The target is an acyl carrier protein from Magnetococcales.

Target sequence: MMNNHRDRIVTFLKTVLRPSASLDQLQDHDNLVQTGYIDSLAMLEIVAFLESEFAVDFSESGVNPVDLESVDAMLALLARHQAASASH

Starting nanobody, numbered sequentially along the chain: QVQLVESGGGLVQAGGSLRLSCVVSGSVFGVFAMGWYRQAPGKQRELVAAIINGREPVYVDSVKGRFTISKDNAKKTVYLQMNSLKPEDTADYFCNLILPGEQLISVWGQGTQVTVSS

Predicted starting complex, target first:
């Protein structure tokens, strides 16, 4: 599950991060905001991607931008949302 | 609660035009971004056009020069003018609104179908 989700996230990020990003050297813990790889357009597209690809819902609780700062953070976010949806 | 209602979809011949509307209802005290996405059968939802606060509108390459996104703040409406339509533009079109804050709130409409026949 985590490897499948990770691969889907990384594949998507290659389409929205700046071309100058060293994506072949990207580590799961790297901060995409501090590197400048994520701007406001990328943030918009990442939010939409997570909602569509993983069926998460940000219409009520929203998403904290810090949860989009790295691949690891996005994976943790997805895990929390899948656990939360089971309890509702 | 914020709600989005799309309209303006339909069947159109290649080369034709359609104007999509997305009406925002509810209490909205600021907008980070407004956009149109589309999803064709078996494909991922993709960004078509967006207005991000403080920036020029953005478009996916395949629609540049053909589609125009605009907004009317007084009517709380986002538009997508689609000209020179092609069969590959066939998709379900969704309006998206991102509200600012400590948490980014993402709201979607239910979509409006656009079908472009050759």
């Amino acid at each position: 599950m985590m490897n499948n989700h990770r691969d889907r996230i990384v594949t998507f990020l290659k389409t929205v991060l700046r071309p100058s990003a060293s994506l072949d050297q990207l580590q799961d813990h790297d901060n995409l905001v501090q590197t400048g790889y994520i701007d406001s357009l990328a943030m918009l597209e990442i939010v939409a991607f997570l909602e569509s690809e993983f069926a998460v819902d940000f219409s009520e609780s929203g998403v904290n931008p810090v949860d989009l700062e790295s691949v690891d953070a996005m994976l943790a976010l997805l895990a929390r949302h899948q656990a939360a949806s089971a309890s509702h | 609660q914020v709600q989005l209602v799309e309209s303006g979809g339909g069947l159109v011949q290649a080369g034709g035009s359609l104007r999509l509307s997305c009406v925002v209802s509810g209490s909205v005290f600021g907008v980070f971004a407004m956009g149109w996405y589309r999803q064709a059968p078996g494909k991922q939802r993709e960004l078509v056009a967006a207005i991000i606060n403080g920036r020029e509108p953005v478009y996916v390459d395949s629609v540049k020069g053909r589609f125009t996104i605009s907004k009317d703040n007084a009517k709380k409406t986002v538009y997508l003018q689609m000209n020179s339509l092609k069969p590959e533009d066939t998709a379900d079109y969704f309006c998206n609104l991102i509200l600012p804050g400590e948490q980014l709130i993402s709201v979607w409409g239910q979509g409006t179908q656009v079908t472009v026949s050759s």

All structures and changes in binding described here are computed, and none has been checked by measurement.

What happens when the starting nanobody, the first baseline, receives F32Y in CDR1 and S106A in CDR3?

Prediction: The pair is very harmful, leaving no reliable pose. The binder's Phe32 only grazes target Ser40, whereas its Ser106 hydrogen-bonds to target Glu51 and pairs backbones with Phe58 and Ser59. Alanine lacks a hydroxyl, a plausible cause that this pair cannot isolate.

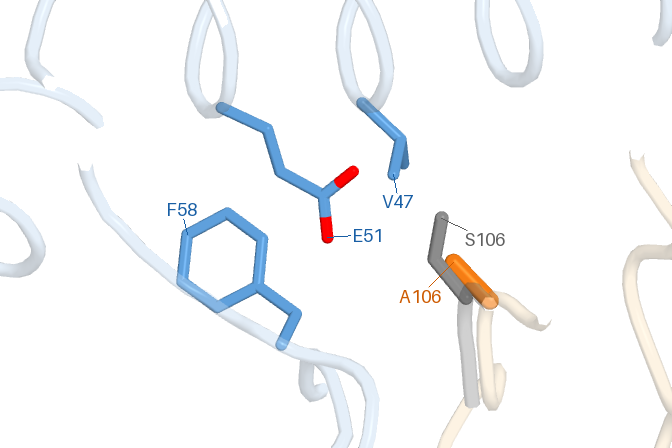
S106A near target Val47, Glu51 and Phe58, with the old side chain gray, the new one orange and target residues blue. Throughout, dashed lines are the polar contacts of just the one model drawn; the text follows the consensus of the predictions, so the two can differ.

How does L104F in CDR3 fare?

Prediction: It is harmless, with no clear gain. Like leucine, phenylalanine rests against target Pro65 and keeps a backbone hydrogen bond with Val63, so the larger ring finds no new partner.

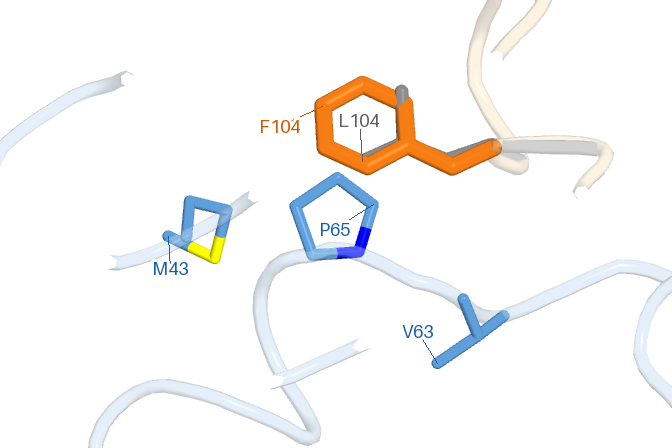
L104F beside target Met43, Val63 and Pro65.

What about F32M, I52L in CDR2 and I105P in CDR3 together?

Prediction: Computed binding goes down, and the nanobody docks differently. Met32 reaches target Met43, Val47 and Val63, but position 52 gives up Ser40, Leu41 and Leu44, and position 105 leaves Ser59. Proline may distort CDR3, though any of the three could contribute.

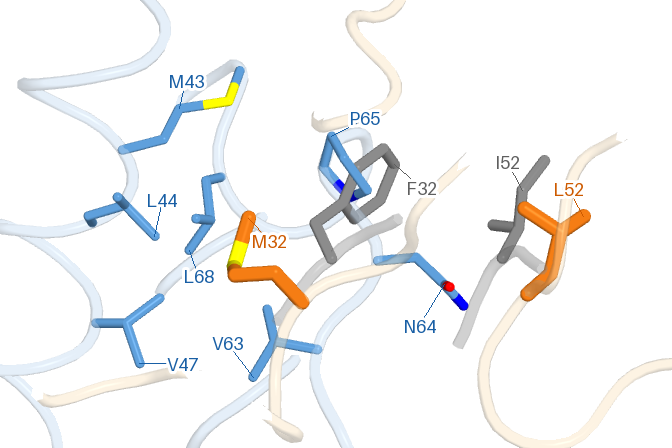
F32M and I52L near target Met43, Leu44 and Asn64, with the old binder laid onto the new pose.

Does Q103L in CDR3 change anything?

Prediction: Computed binding holds steady. Leucine still lies against target Val63 and Asn64, but loses glutamine's contact with Gly62 and its hydrogen bond to the Asn64 backbone. That bond appears dispensable.

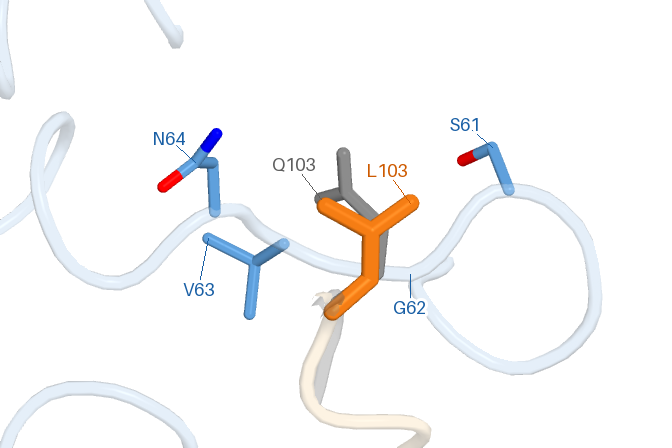
Q103L beside target Gly62, Val63 and Asn64.

What follows from R55K in CDR2 with N96G in CDR3?

Prediction: A large loss, with no dependable docking. The binder's Arg55 hydrogen-bonds to target Ser40, while its Asn96 just brushes Leu44. Lysine keeps the charge but has less reach, and glycine may loosen the base of CDR3; either could matter.

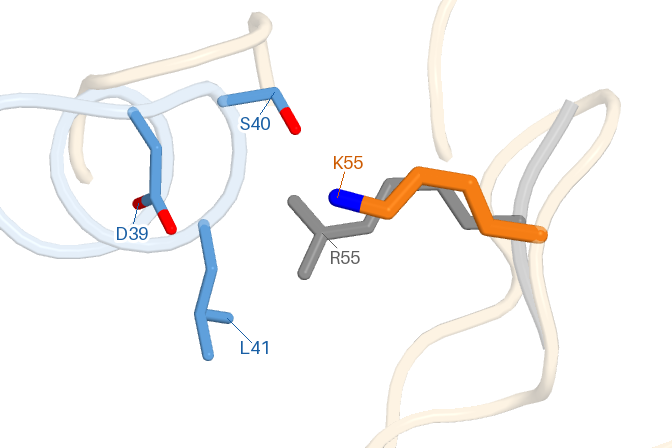
R55K laid onto the earlier pose, near target Asp39, Ser40 and Leu41.

What does P100R do in CDR3?

Prediction: It is helpful, and this design becomes the baseline. Proline has no stable contact, and arginine only skims target Pro65, too little to explain the gain. A freer loop or added positive charge near this acidic target might be responsible.

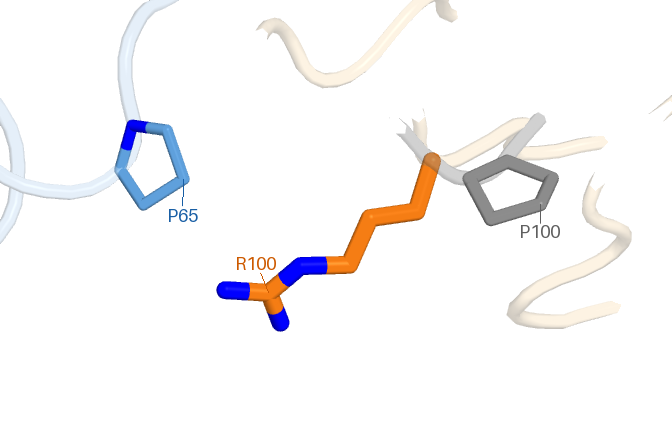
P100R near target Pro65.

How does the baseline respond to I98F in CDR3?

Prediction: Computed binding drops sharply, and the pose becomes uncertain. The binder's Ile98 sits against Leu44 on a target helix. Phenylalanine is also hydrophobic, so its bulk or rigid shape is the likely problem.

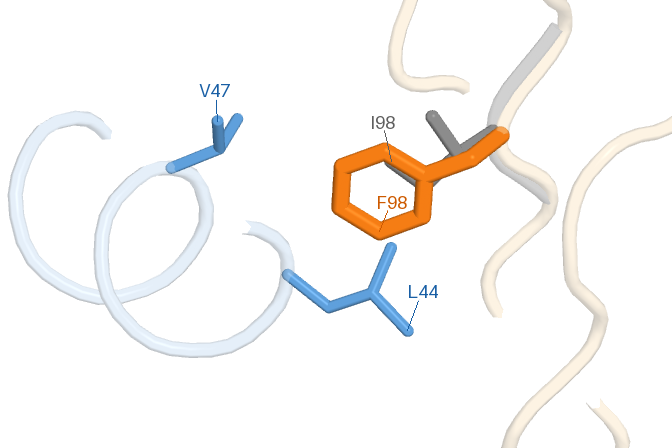
I98F facing target Leu44 and Val47.

What comes of combining F32T with E102Q and S106N in CDR3?

Prediction: The trio is very harmful, and no convincing complex forms. In the baseline, Phe32 and Glu102 make only glancing contact with target Ser40 and Pro65, respectively. Asparagine may fail to reproduce serine's bond to target Glu51, but its effect is not separated here.

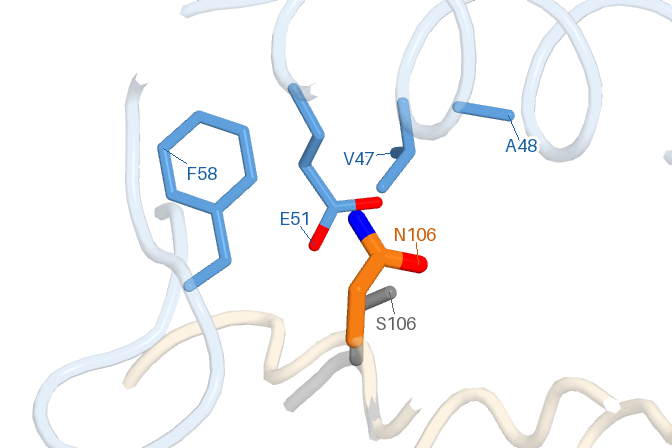
S106N laid onto the earlier pose, near target Val47, Glu51 and Phe58.

And S106K alone?

Prediction: It is expected to reduce affinity greatly, with no trustworthy pose. Lysine might seem a natural partner for target Glu51. However, serine also pairs its backbone with target Phe58, and so close an approach probably leaves no room for a long side chain.

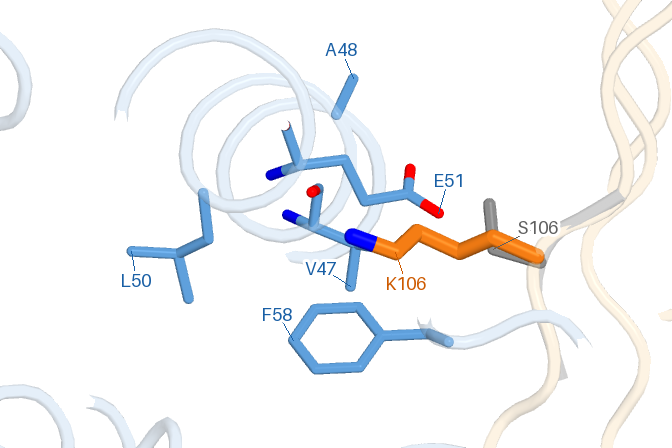
S106K laid onto the earlier pose, near target Val47, Glu51 and Phe58.

What if F32L accompanies Q103D?

Prediction: Computed binding falls steeply, and the docking is unresolved. The binder's Gln103 lies along target Gly62, Val63 and Asn64. Since leucine is tolerated there, aspartate's negative charge is a likelier problem than the lost glutamine, although F32L may share the blame.

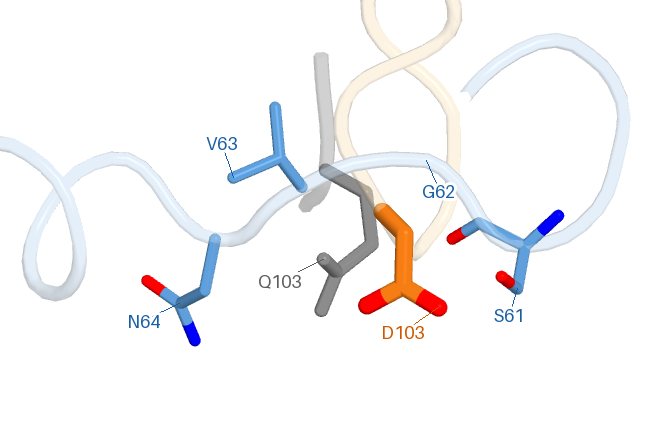
Q103D laid onto the earlier pose, beside target Gly62, Val63 and Asn64.

How do R55H, R100Y and L104K work together?

Prediction: They bring a large loss and no credible pose. In this baseline, Arg55 forms a salt bridge with target Asp39 as well as bonding to Ser40, a role that suits the short, mostly neutral histidine poorly. The design also removes the helpful Arg100 and puts a charge where leucine meets target Pro65.

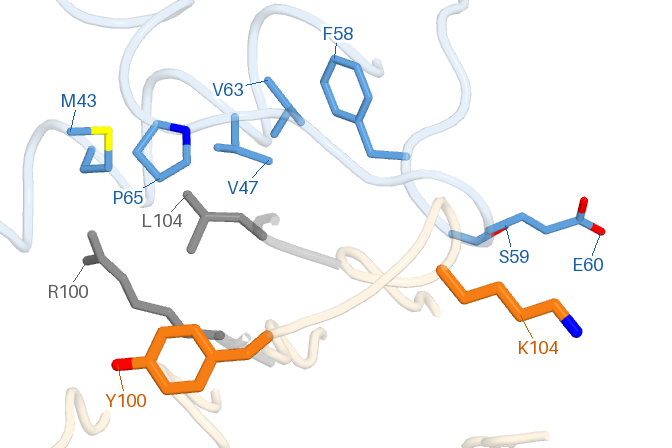
L104K and R100Y laid onto the earlier pose, near target Met43, Val63 and Pro65.

What happens when I98L joins L104F?

Prediction: The pair is expected to enhance affinity, and both are carried forward. Leu98 touches target Val47 as well as Leu44. Phe104 now nestles among target Met43, Val63, Pro65 and Leu68, keeping its backbone bond. The binder's Arg100 settles against Pro65, while its Gln103 loses the bond to Asn64. L104F alone made no difference earlier, so the ring's fuller fit may depend on Leu98 or Arg100.

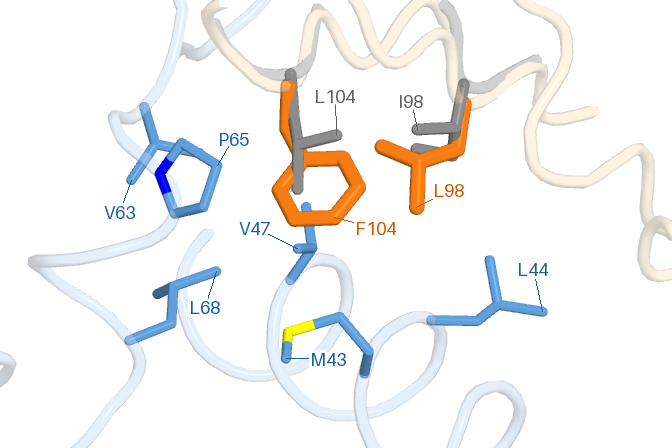
L104F and I98L among target Met43, Leu44, Val47, Val63, Pro65 and Leu68.

Where do I52N, F104L and S106I lead?

Prediction: Computed binding goes far down. Asn52 gains a hydrogen bond to target Ser40 but abandons Leu44, and Leu104 loses Met43 and Leu68. Ile106 touches target Val47 at the cost of the bonds to Glu51, Phe58 and Ser59. The binder's Arg55 also releases Ser40. The new contacts apparently cannot make up for these losses.

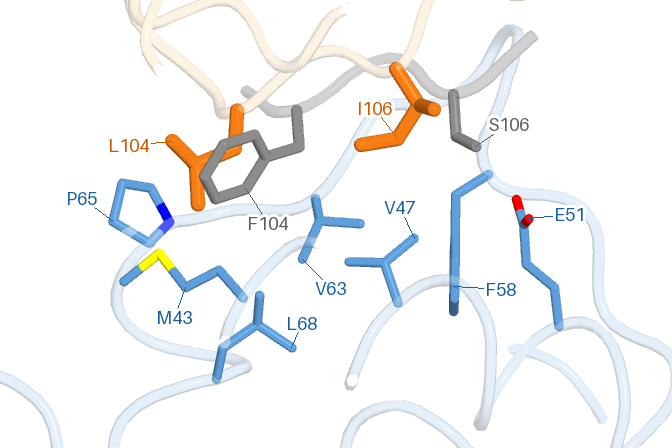
F104L and S106I near target Met43, Val47, Glu51, Phe58 and Leu68.

What is the effect of F32L, R55G and L98F?

Prediction: They are very harmful, and no pose stands out. Phe32, which now rests on target Ser40, loses its ring, and glycine cannot replace Arg55's bonds to Asp39 and Ser40. Phenylalanine at 98, harmful alone earlier, may again crowd target Leu44 and Val47.

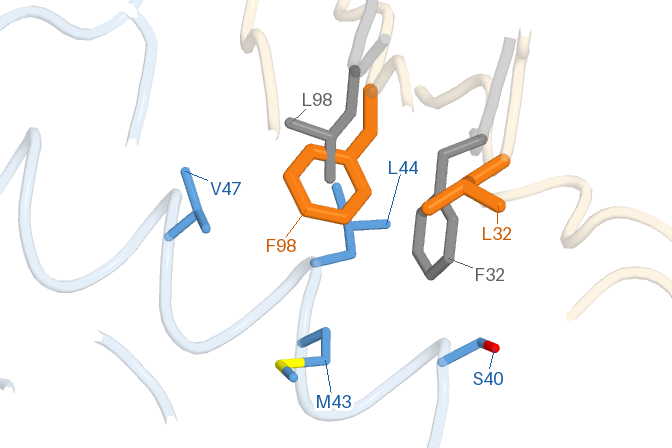
L98F and F32L near target Ser40, Met43, Leu44 and Val47.

How about R55G with S106G?

Prediction: A large loss results, without a well-defined complex. Both binder side chains vanish, and with them the means to bond to target Asp39, Ser40 and Glu51. Glycine could still pair backbones, so small size alone may not suffice at 106, though R55G confounds the comparison.

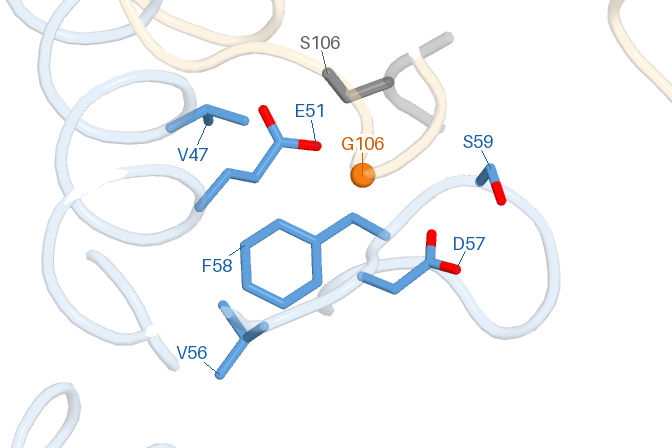
S106G laid onto the earlier pose, near target Glu51, Phe58 and Ser59.

What do F32Y, N53S in CDR2 and Q103L do together?

Prediction: Computed binding goes up, and all three are kept. Tyr32 adds target Met43 to its Ser40 contact, and Leu103 covers Asn64 as well as Val63. Neither residue at 53 makes steady contact. The extra packing may explain the gain, but no single substitution can claim it. Tyrosine's tolerance here also points to S106A as the likelier culprit in the first design.

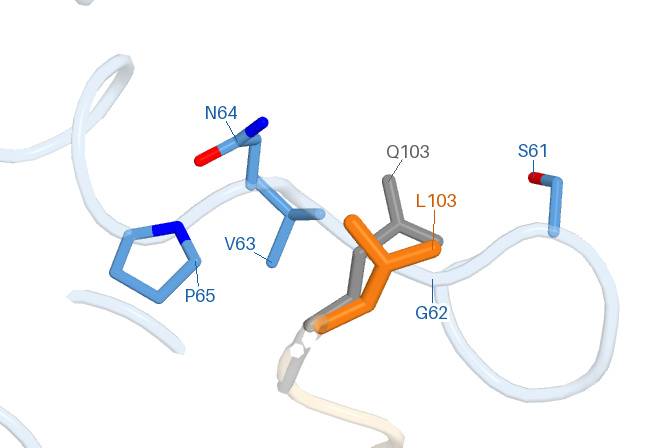
Q103L beside target Val63, Asn64 and Pro65.

This last design is the best overall, with a confidently modelled interface and a large predicted gain over the start. It carries F32Y, N53S, I98L, P100R, Q103L and L104F.

Final sequence: QVQLVESGGGLVQAGGSLRLSCVVSGSVFGVYAMGWYRQAPGKQRELVAAIISGREPVYVDSVKGRFTISKDNAKKTVYLQMNSLKPEDTADYFCNLLLRGELFISVWGQGTQVTVSS

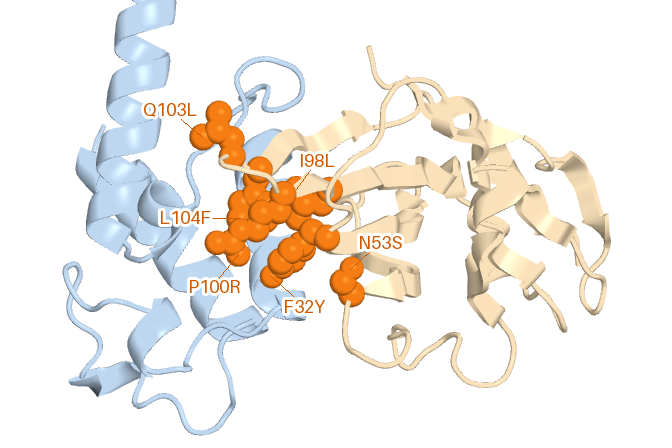
The final complex, with the target pale blue, the binder pale orange and side chains that differ from the start as orange spheres.

The predictions favor a binder that covers the target's hydrophobic helical face with closely fitted side chains. Binder Ile52 and Val58 cover target Leu41, while Ala33, Ile52 and Leu98 meet Leu44. An aromatic Phe104 suits the patch of Met43, Val63, Pro65 and Leu68, supported by Tyr32 on Met43, Leu103 on Val63 and Arg100 on Pro65. From the framework, Tyr37 and Trp108 rest on target Ala48.

Around that face, the predictions favor keeping the polar anchors: binder Arg55 for target Asp39 and Ser40, Ser106 and Trp108 for Glu51, and backbone bonds from 104 and 106 to Val63 and Phe58. The clearest things to avoid are phenylalanine at 98 and lysine at 106. Other replacements of Ser106, Arg55 or Ile52, aspartate at 103, lysine at 104 and proline at 105 also accompany predicted losses, though only in combinations.